Designing a minibinder for a DinB superfamily protein from Desulfovibrionaceae

Target sequence: MQASFISAQELVRAVLGVVGECFDGAQDRGAFLVPGQGGLLALLDGLSASQASTPVAGESIATHALHLAFSLDAFTDWIEGTRDKEYDWESSWTVSTVNEREWLAVRRRMADQAGRLREVIERRAPVDPEAAWSAAGVLAHTAYHLGAVQVKADVLSNGH

Starting binder: SESESESESERERRRRRRKEKREELLEIIKNSDDADIVAKAMFLFIKLAAIDADNFEEFEEEFLKVLEVVYNKLQEPEEEQ

Computed backbone of the complex, before any changes:
Amino acid sequence: MQASFISAQELVRAVLGVVGECFDGAQDRGAFLVPGQGGLLALLDGLSASQASTPVAGESIATHALHLAFSLDAFTDWIEGTRDKEYDWESSWTVSTVNEREWLAVRRRMADQAGRLREVIERRAPVDPEAAWSAAGVLAHTAYHLGAVQVKADVLSNGH
Amino acid sequence: SESESESESERERRRRRRKEKREELLEIIKNSDDADIVAKAMFLFIKLAAIDADNFEEFEEEFLKVLEVVYNKLQEPEEEQ
């Protein structure tokens, strides 16, 4: 059982590529998503507030989106070096319904956060090992919520 | 009672296959020195884990396995002699 090692720089480059695909989708032949499949942002844009507010096997898509948006802020602050701020993770799960104005605001916030997060990781991870390790956490958290949203959206489409 | 979806036996077989694939992906993450392969395997592992998790806590248990392996991969070996 021999562990293999990867530099922080190489891991961050590869992780950012996957995170980008998670948010923006596969343009041609994506590494992980079906070619031409949109990512999280396109998926959320295709849902009405009513669809996003409909619980499917637990939480609604709106709950996932709001929690993910909360976590992206927290990751961004941590990676930038703001590590004494308190975050109320429990409350990030509590909203289950949104109206159309709130839903638009969540989608805009997520798109802005995705861009900012990438920029912060690119700037900080090469010089801060904690920031580099945090990028792996970002990938895991984003992939979880993308997967959950994909499944729930499919259920909503099939259920009419 | 009148669900026309797949049988429970078929769901169990698919869940087992996904678990086996997650185990294979974790070994790939552990043993590869190619960052692109590792990042791709991480994403696939997490996607499969998310499908099978009943809640975030179950997903978190799986996700921490990946983070532990990644943390160890970032540790440069200190010495050989």
């Amino acid at each position: 059982m021999q562990a293999s090692f990867i530099s922080a720089q190489e891991l961050v480059r590869a992780v950012l590529g996957v995170v980008g695909e998670c948010f923006d989708g596969a343009q041609d032949r994506g590494a992980f998503l079906v070619p031409g499949q949109g990512g999280l942002l396109a998926l959320l844009d295709g849902l009405s507030a009513s669809q996003a507010s409909t619980p499917v096997a637990g939480e609604s898509i709106a709950t996932h989106a709001l929690h993910l948006a909360f976590s992206l802020d927290a990751f961004t602050d941590w990676i930038e070096g703001t590590r004494d701020k308190e975050y109320d993770w429990e409350s990030s799960w509590t909203v289950s319904t949104v109206n159309e104005r709130e839903w638009l605001a969540v989608r805009r916030r997520m798109a802005d956060q995705a861009g900012r997060l990438r920029e912060v990781i690119e700037r900080r991870a090469p010089v801060d090992p904690e920031a580099a390790w945090s990028a792996a956490g970002v990938l895991a958290h984003t992939a979880y919520h993308l997967g959950a949203v994909q499944v729930k959206a499919d259920v909503l489409s099939n259920g009419h | 009672s009148e669900s026309e979806s797949e049988s429970e036996s078929e769901r169990e077989r698919r869940r087992r296959r996904r678990k086996e694939k997650r185990e294979e992906l974790l070994e790939i993450i552990k043993n590869s020195d190619d960052a692109d392969i590792v990042a791709k395997a991480m994403f696939l592992f997490i996607k499969l884990a998310a499908i099978d998790a009943d809640n975030f806590e179950e997903f978190e248990e799986e996700f921490l396995k990946v983070l532990e392996v990644v943390y160890n991969k970032l540790q440069e070996p200190e010495e050989e002699q």

Every structure and change in binding described here is a model's prediction for that variant, not a measurement.

Step 1. What does K30Y/F56V/K73A do to the starting binder?

Result: It ranks worse, and the model cannot place it reliably. In the parent sequence, Lys30 grazes the target's N-terminus, Phe56 rests against target Trp93, His141 and Tyr144, and Lys73 hydrogen-bonds to the target backbone at Ser4 and Ile6. Shortening the latter two side chains may cost contact, but no mutation is isolated.

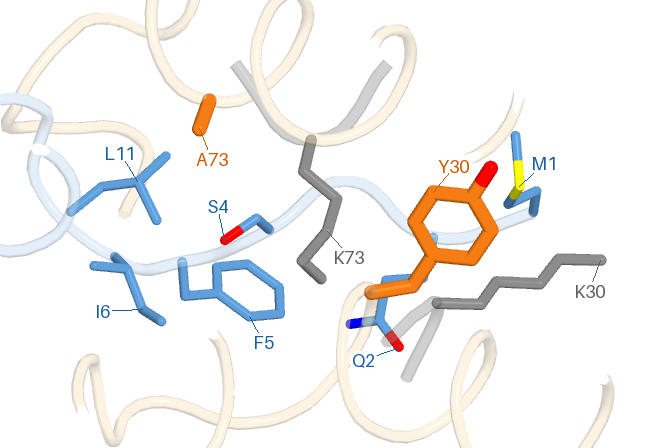
K73A and K30Y near target Ser4, Phe5 and Ile6, with old side chains gray, new ones orange and target residues blue. Only one of the repeated predictions is pictured each time, with dashes for its possible hydrogen bonds; the discussion ignores those that don't recur across predictions.

Step 2. How does A39L fare in the binder's second helix?

Result: Predicted affinity falls, and the pose becomes uncertain. Ala39 fits against target Ala14 and Val15, where leucine probably finds too little room.

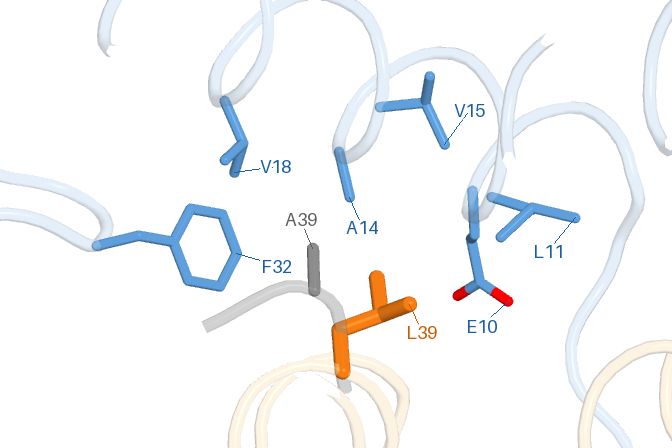
A39L with target Ala14, Val15 and Val18.

Step 3. What follows from E76D, in the binder's tail?

Result: This is a better predicted binder and becomes the parent sequence. Glu76 only brushes target Phe5, and the shorter aspartate, with the same charge, has no lasting target contact. The contacts do not explain the gain.

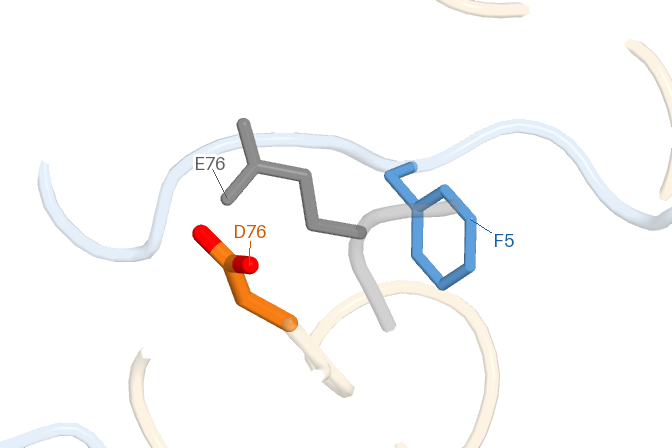
E76D beside target Phe5.

Step 4. What happens with D36N/A50G/L74Y?

Result: The variant ranks far worse and has no dependable pose. The parent's Asp36 forms a salt bridge with target Arg13, Ala50 touches target Tyr144, and Leu74 nestles among target Ala8, Leu11, Ala132 and Trp133. The lost charge, helix-loosening glycine and bulky tyrosine could each contribute.

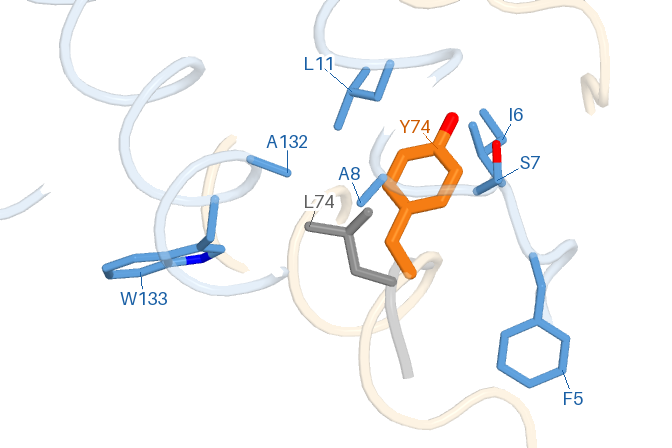
L74Y, overlaid on the earlier pose, with target Ala8, Leu11, Ala132 and Trp133.

Step 5. How does F56W compare, at the start of the third helix?

Result: It is a poorer predicted binder. Tryptophan keeps phenylalanine's contacts with target His141 and Tyr144, and its backbone hydrogen-bonds to Tyr144, but it loses target Trp93. The larger ring may fit this aromatic cluster less well.

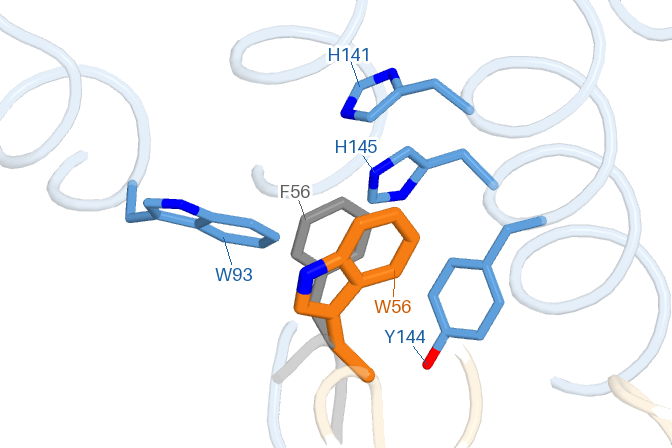
F56W with target Trp93, His141 and Tyr144.

Step 6. What does D33L do in the loop before the second helix?

Result: Predicted affinity drops, with no reliable placement on the target. Asp33 only skims target Ser4, Phe5 and Ile6, so contacts explain little. Aspartate often caps the start of a helix, a possible role that leucine could not fill.

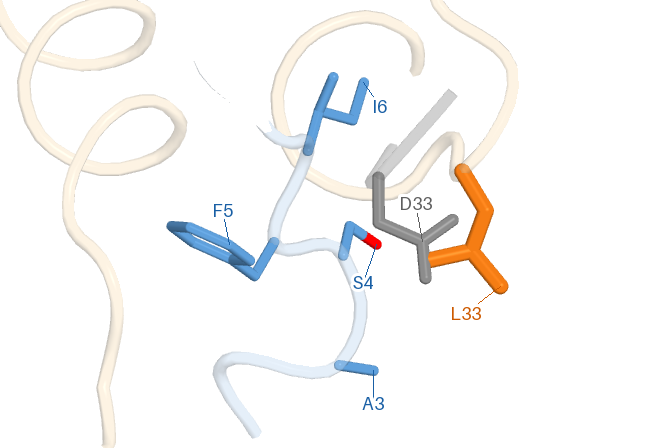
D33L near target Ser4, Phe5 and Ile6.

Step 7. What is the effect of K40A?

Result: The design ranks worse, and its pose is in doubt. Lys40 lies against target Phe32. Lysine's long hydrocarbon stem can cover an aromatic ring that alanine probably cannot reach.

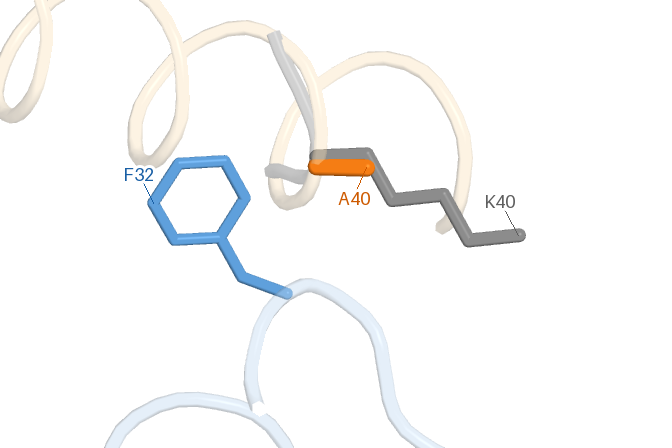
K40A beside target Phe32.

Step 8. Where does F43N/F56Q/F59K/L74P leave the design?

Result: It is a far poorer predicted binder that the model cannot dock convincingly. The parent's Phe43 fills a patch of target Val18, Cys22, Phe32, Leu33 and Ala143, while Phe59 meets target Ala140 and Tyr144. Replacing these, Phe56 and Leu74 probably strips away too much hydrophobic contact, and proline may disrupt the helix. The individual effects cannot be separated.

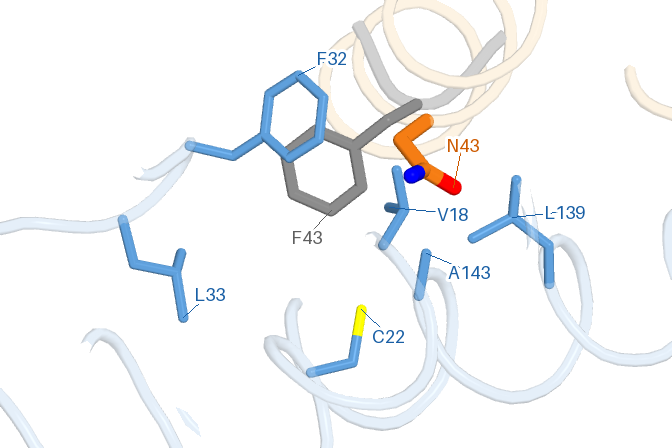
F43N, overlaid on the earlier pose, with target Val18, Cys22, Phe32 and Leu33.

Step 9. What comes of A53E, between the second and third helices?

Result: Predicted affinity rises sharply, giving a new parent sequence. Ala53 has no regular target contact, whereas the backbone of Glu53 hydrogen-bonds to target Tyr144. Binder Ile46, Phe63 and Leu67 gain target Tyr144, His141 and Gly137 respectively, while Phe59 loses Ala140. Since glutamate forms no salt bridge, the benefit may come from a resettled loop and helices.

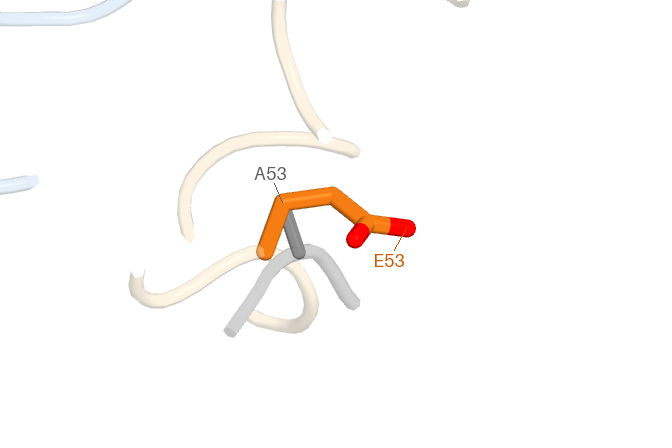
A53E, with no target residue close enough to be drawn.

Step 10. How does F59M/Y71W/D76E/E80Q perform?

Result: It ranks better, and all four mutations carry forward. Met59 keeps phenylalanine's contact with target Tyr144. Trp71 retains tyrosine's contact with target Trp133 and also reaches Glu130. Position 76 returns to glutamate, touching target Phe5 as the parent's aspartate now does, and position 80 remains without a lasting contact. The broader ring at 71 may help, but it is not tested alone.

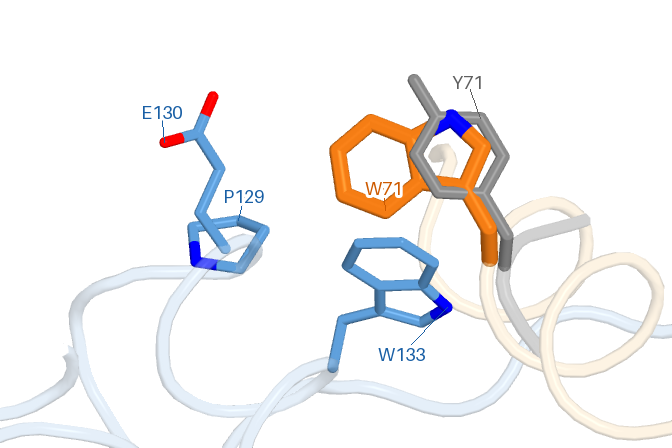
Y71W with target Pro129, Glu130 and Trp133.

Step 11. What about A35Q/F63V/K73F/L74K?

Result: Predicted affinity falls steeply, and no pose is trustworthy. The parent's Ala35 sits against target Ile6 and Glu10, and Phe63 against target Ala140, His141 and Tyr144. Glutamine may crowd the first site and valine underfill the second. Position 73 also loses its hydrogen-bonding side chain, and 74 brings a charge to a hydrophobic pocket. Any of these could be responsible.

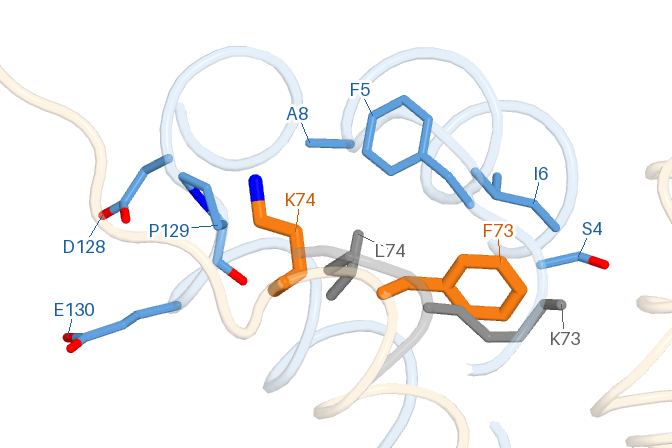
L74K and K73F, overlaid on the earlier pose, near target Ser4, Phe5, Ile6 and Ala8.

Step 12. How does the tail respond to P77A?

Result: The variant is a poorer predicted binder. Alanine touches target Phe5 just as proline does. Binder Gln80 gains Phe5 and Lys30 bonds to target Ser4, but Lys73 loses its backbone-to-backbone hydrogen bond with target Ile6. Proline's rigidity may help hold that pairing in place.

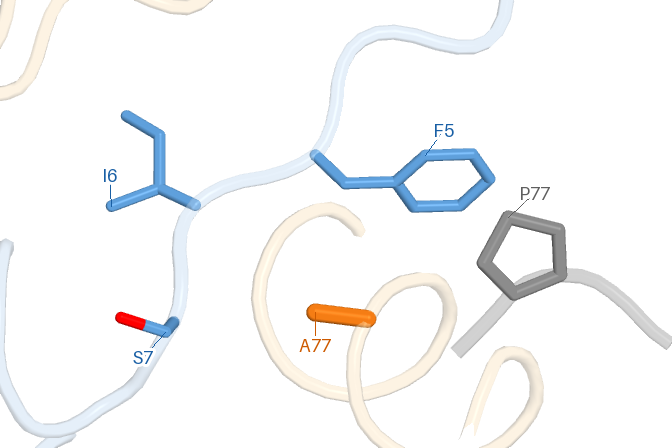
P77A, with the old binder overlaid on the new pose, near target Phe5, Ile6 and Ser7.

Step 13. What does I46A/E60N/F63L bring?

Result: Predicted affinity rises, and this becomes the parent sequence. Though smaller, Ala46 still meets target Ala140, Ala143 and Tyr144, and Leu63 still meets target Ala140, His141 and Tyr144. Position 60 has no regular contact before or after. Binder Ala50 gains target Gly147 and Ala148, while Phe56 leaves His141 and Tyr144. Less bulk may let the helices settle closer, though the credit belongs to the set.

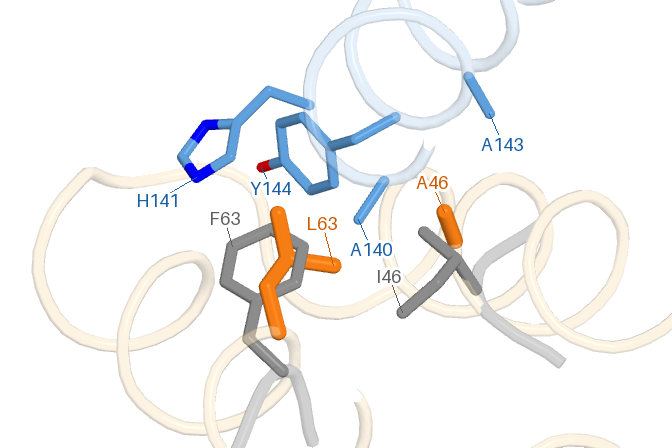
I46A and F63L with target Ala140, His141, Ala143 and Tyr144.

Step 14. How does L74Q compare with the parent sequence?

Result: It ranks worse. Glutamine hydrogen-bonds to the target backbone at Ile6 and Ala8, but gives up leucine's hydrophobic contacts with Ala8, Leu11, Ala132 and Trp133. Farther away, binder Asp54 loses its salt bridge with target Lys152. The new bonds apparently do not make up for leaving the pocket.

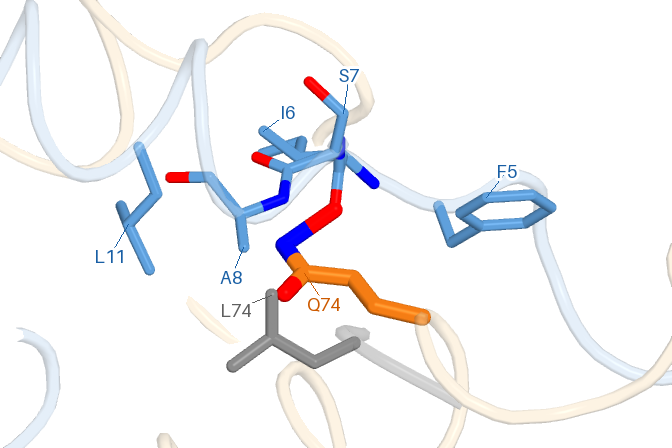
L74Q, with the old binder overlaid on the new pose, near target Ile6, Ala8 and Leu11.

Step 15. What is the effect of E53S?

Result: Predicted affinity is about the same, and the parent sequence stays. Serine rests against target Tyr144 without Glu53's backbone hydrogen bond, and binder Met42 loses target Leu139. Neither the charge nor that bond seems essential here; the loop may simply prefer a polar residue to alanine.

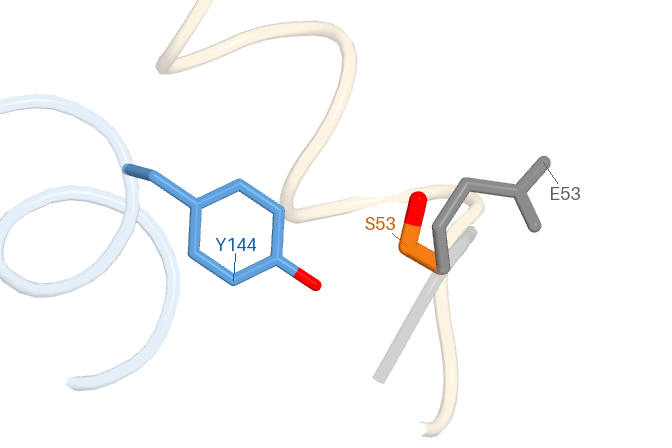
E53S beside target Tyr144.

Step 16. What does F43Q do?

Result: It is a far poorer predicted binder, with no credible pose. Polar glutamine is probably a bad substitute for the ring that covers target Val18, Cys22, Phe32, Leu33 and Ala143. This single mutation shows that position 43 matters in its own right.

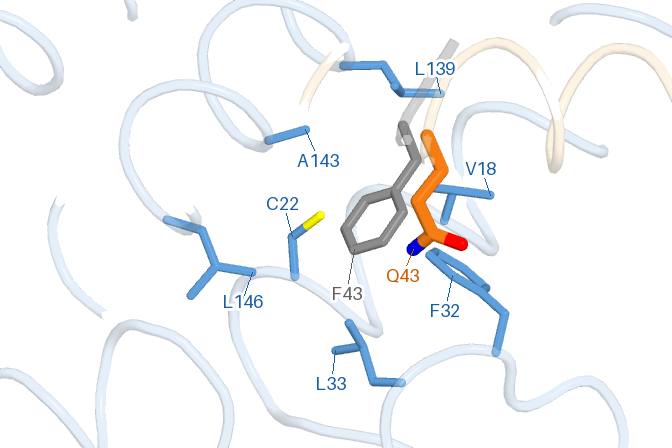
F43Q, overlaid on the earlier pose, with target Val18, Cys22, Phe32, Leu33 and Ala143.

The best design comes from step 13 and differs from the start by I46A/A53E/F59M/E60N/F63L/Y71W/E80Q. It ranks far better than the starting binder, and its interface is predicted with confidence.

Final binder: SESESESESERERRRRRRKEKREELLEIIKNSDDADIVAKAMFLFAKLAAIDEDNFEEMNEELLKVLEVVWNKLQEPEEQQ

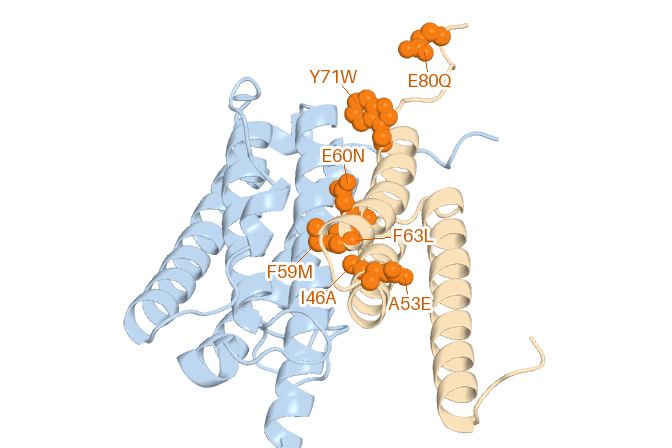
The final complex, target pale blue and binder pale orange, with side chains that differ from the start as orange spheres.

The predictions favor a largely hydrophobic interface carried by the binder's second and third helices. Phe43 should cover the patch around target Val18 and Phe32, and Leu74 should fill the pocket between target Leu11 and Trp133. Binder position 39 prefers alanine to leucine, 40 lysine to alanine, and 56, beside target Trp93, phenylalanine to tryptophan. Ala46, Met59 and Leu63 around target Tyr144, and Trp71 against target Trp133, also suit the model, though each is supported only as part of a set.

Around the edges, the predictions favor Asp33, glutamate or serine at 53, and Pro77. The best design also keeps salt bridges from Asp36 and Asp54 to target Arg13 and Lys152, and hydrogen bonds from Lys73 to the target's N-terminal backbone, none tested alone. The changes to avoid, by these predictions, are polar residues at 43 or 74, added bulk at 39 or 56, and the loss of Asp33, Lys40 or Pro77.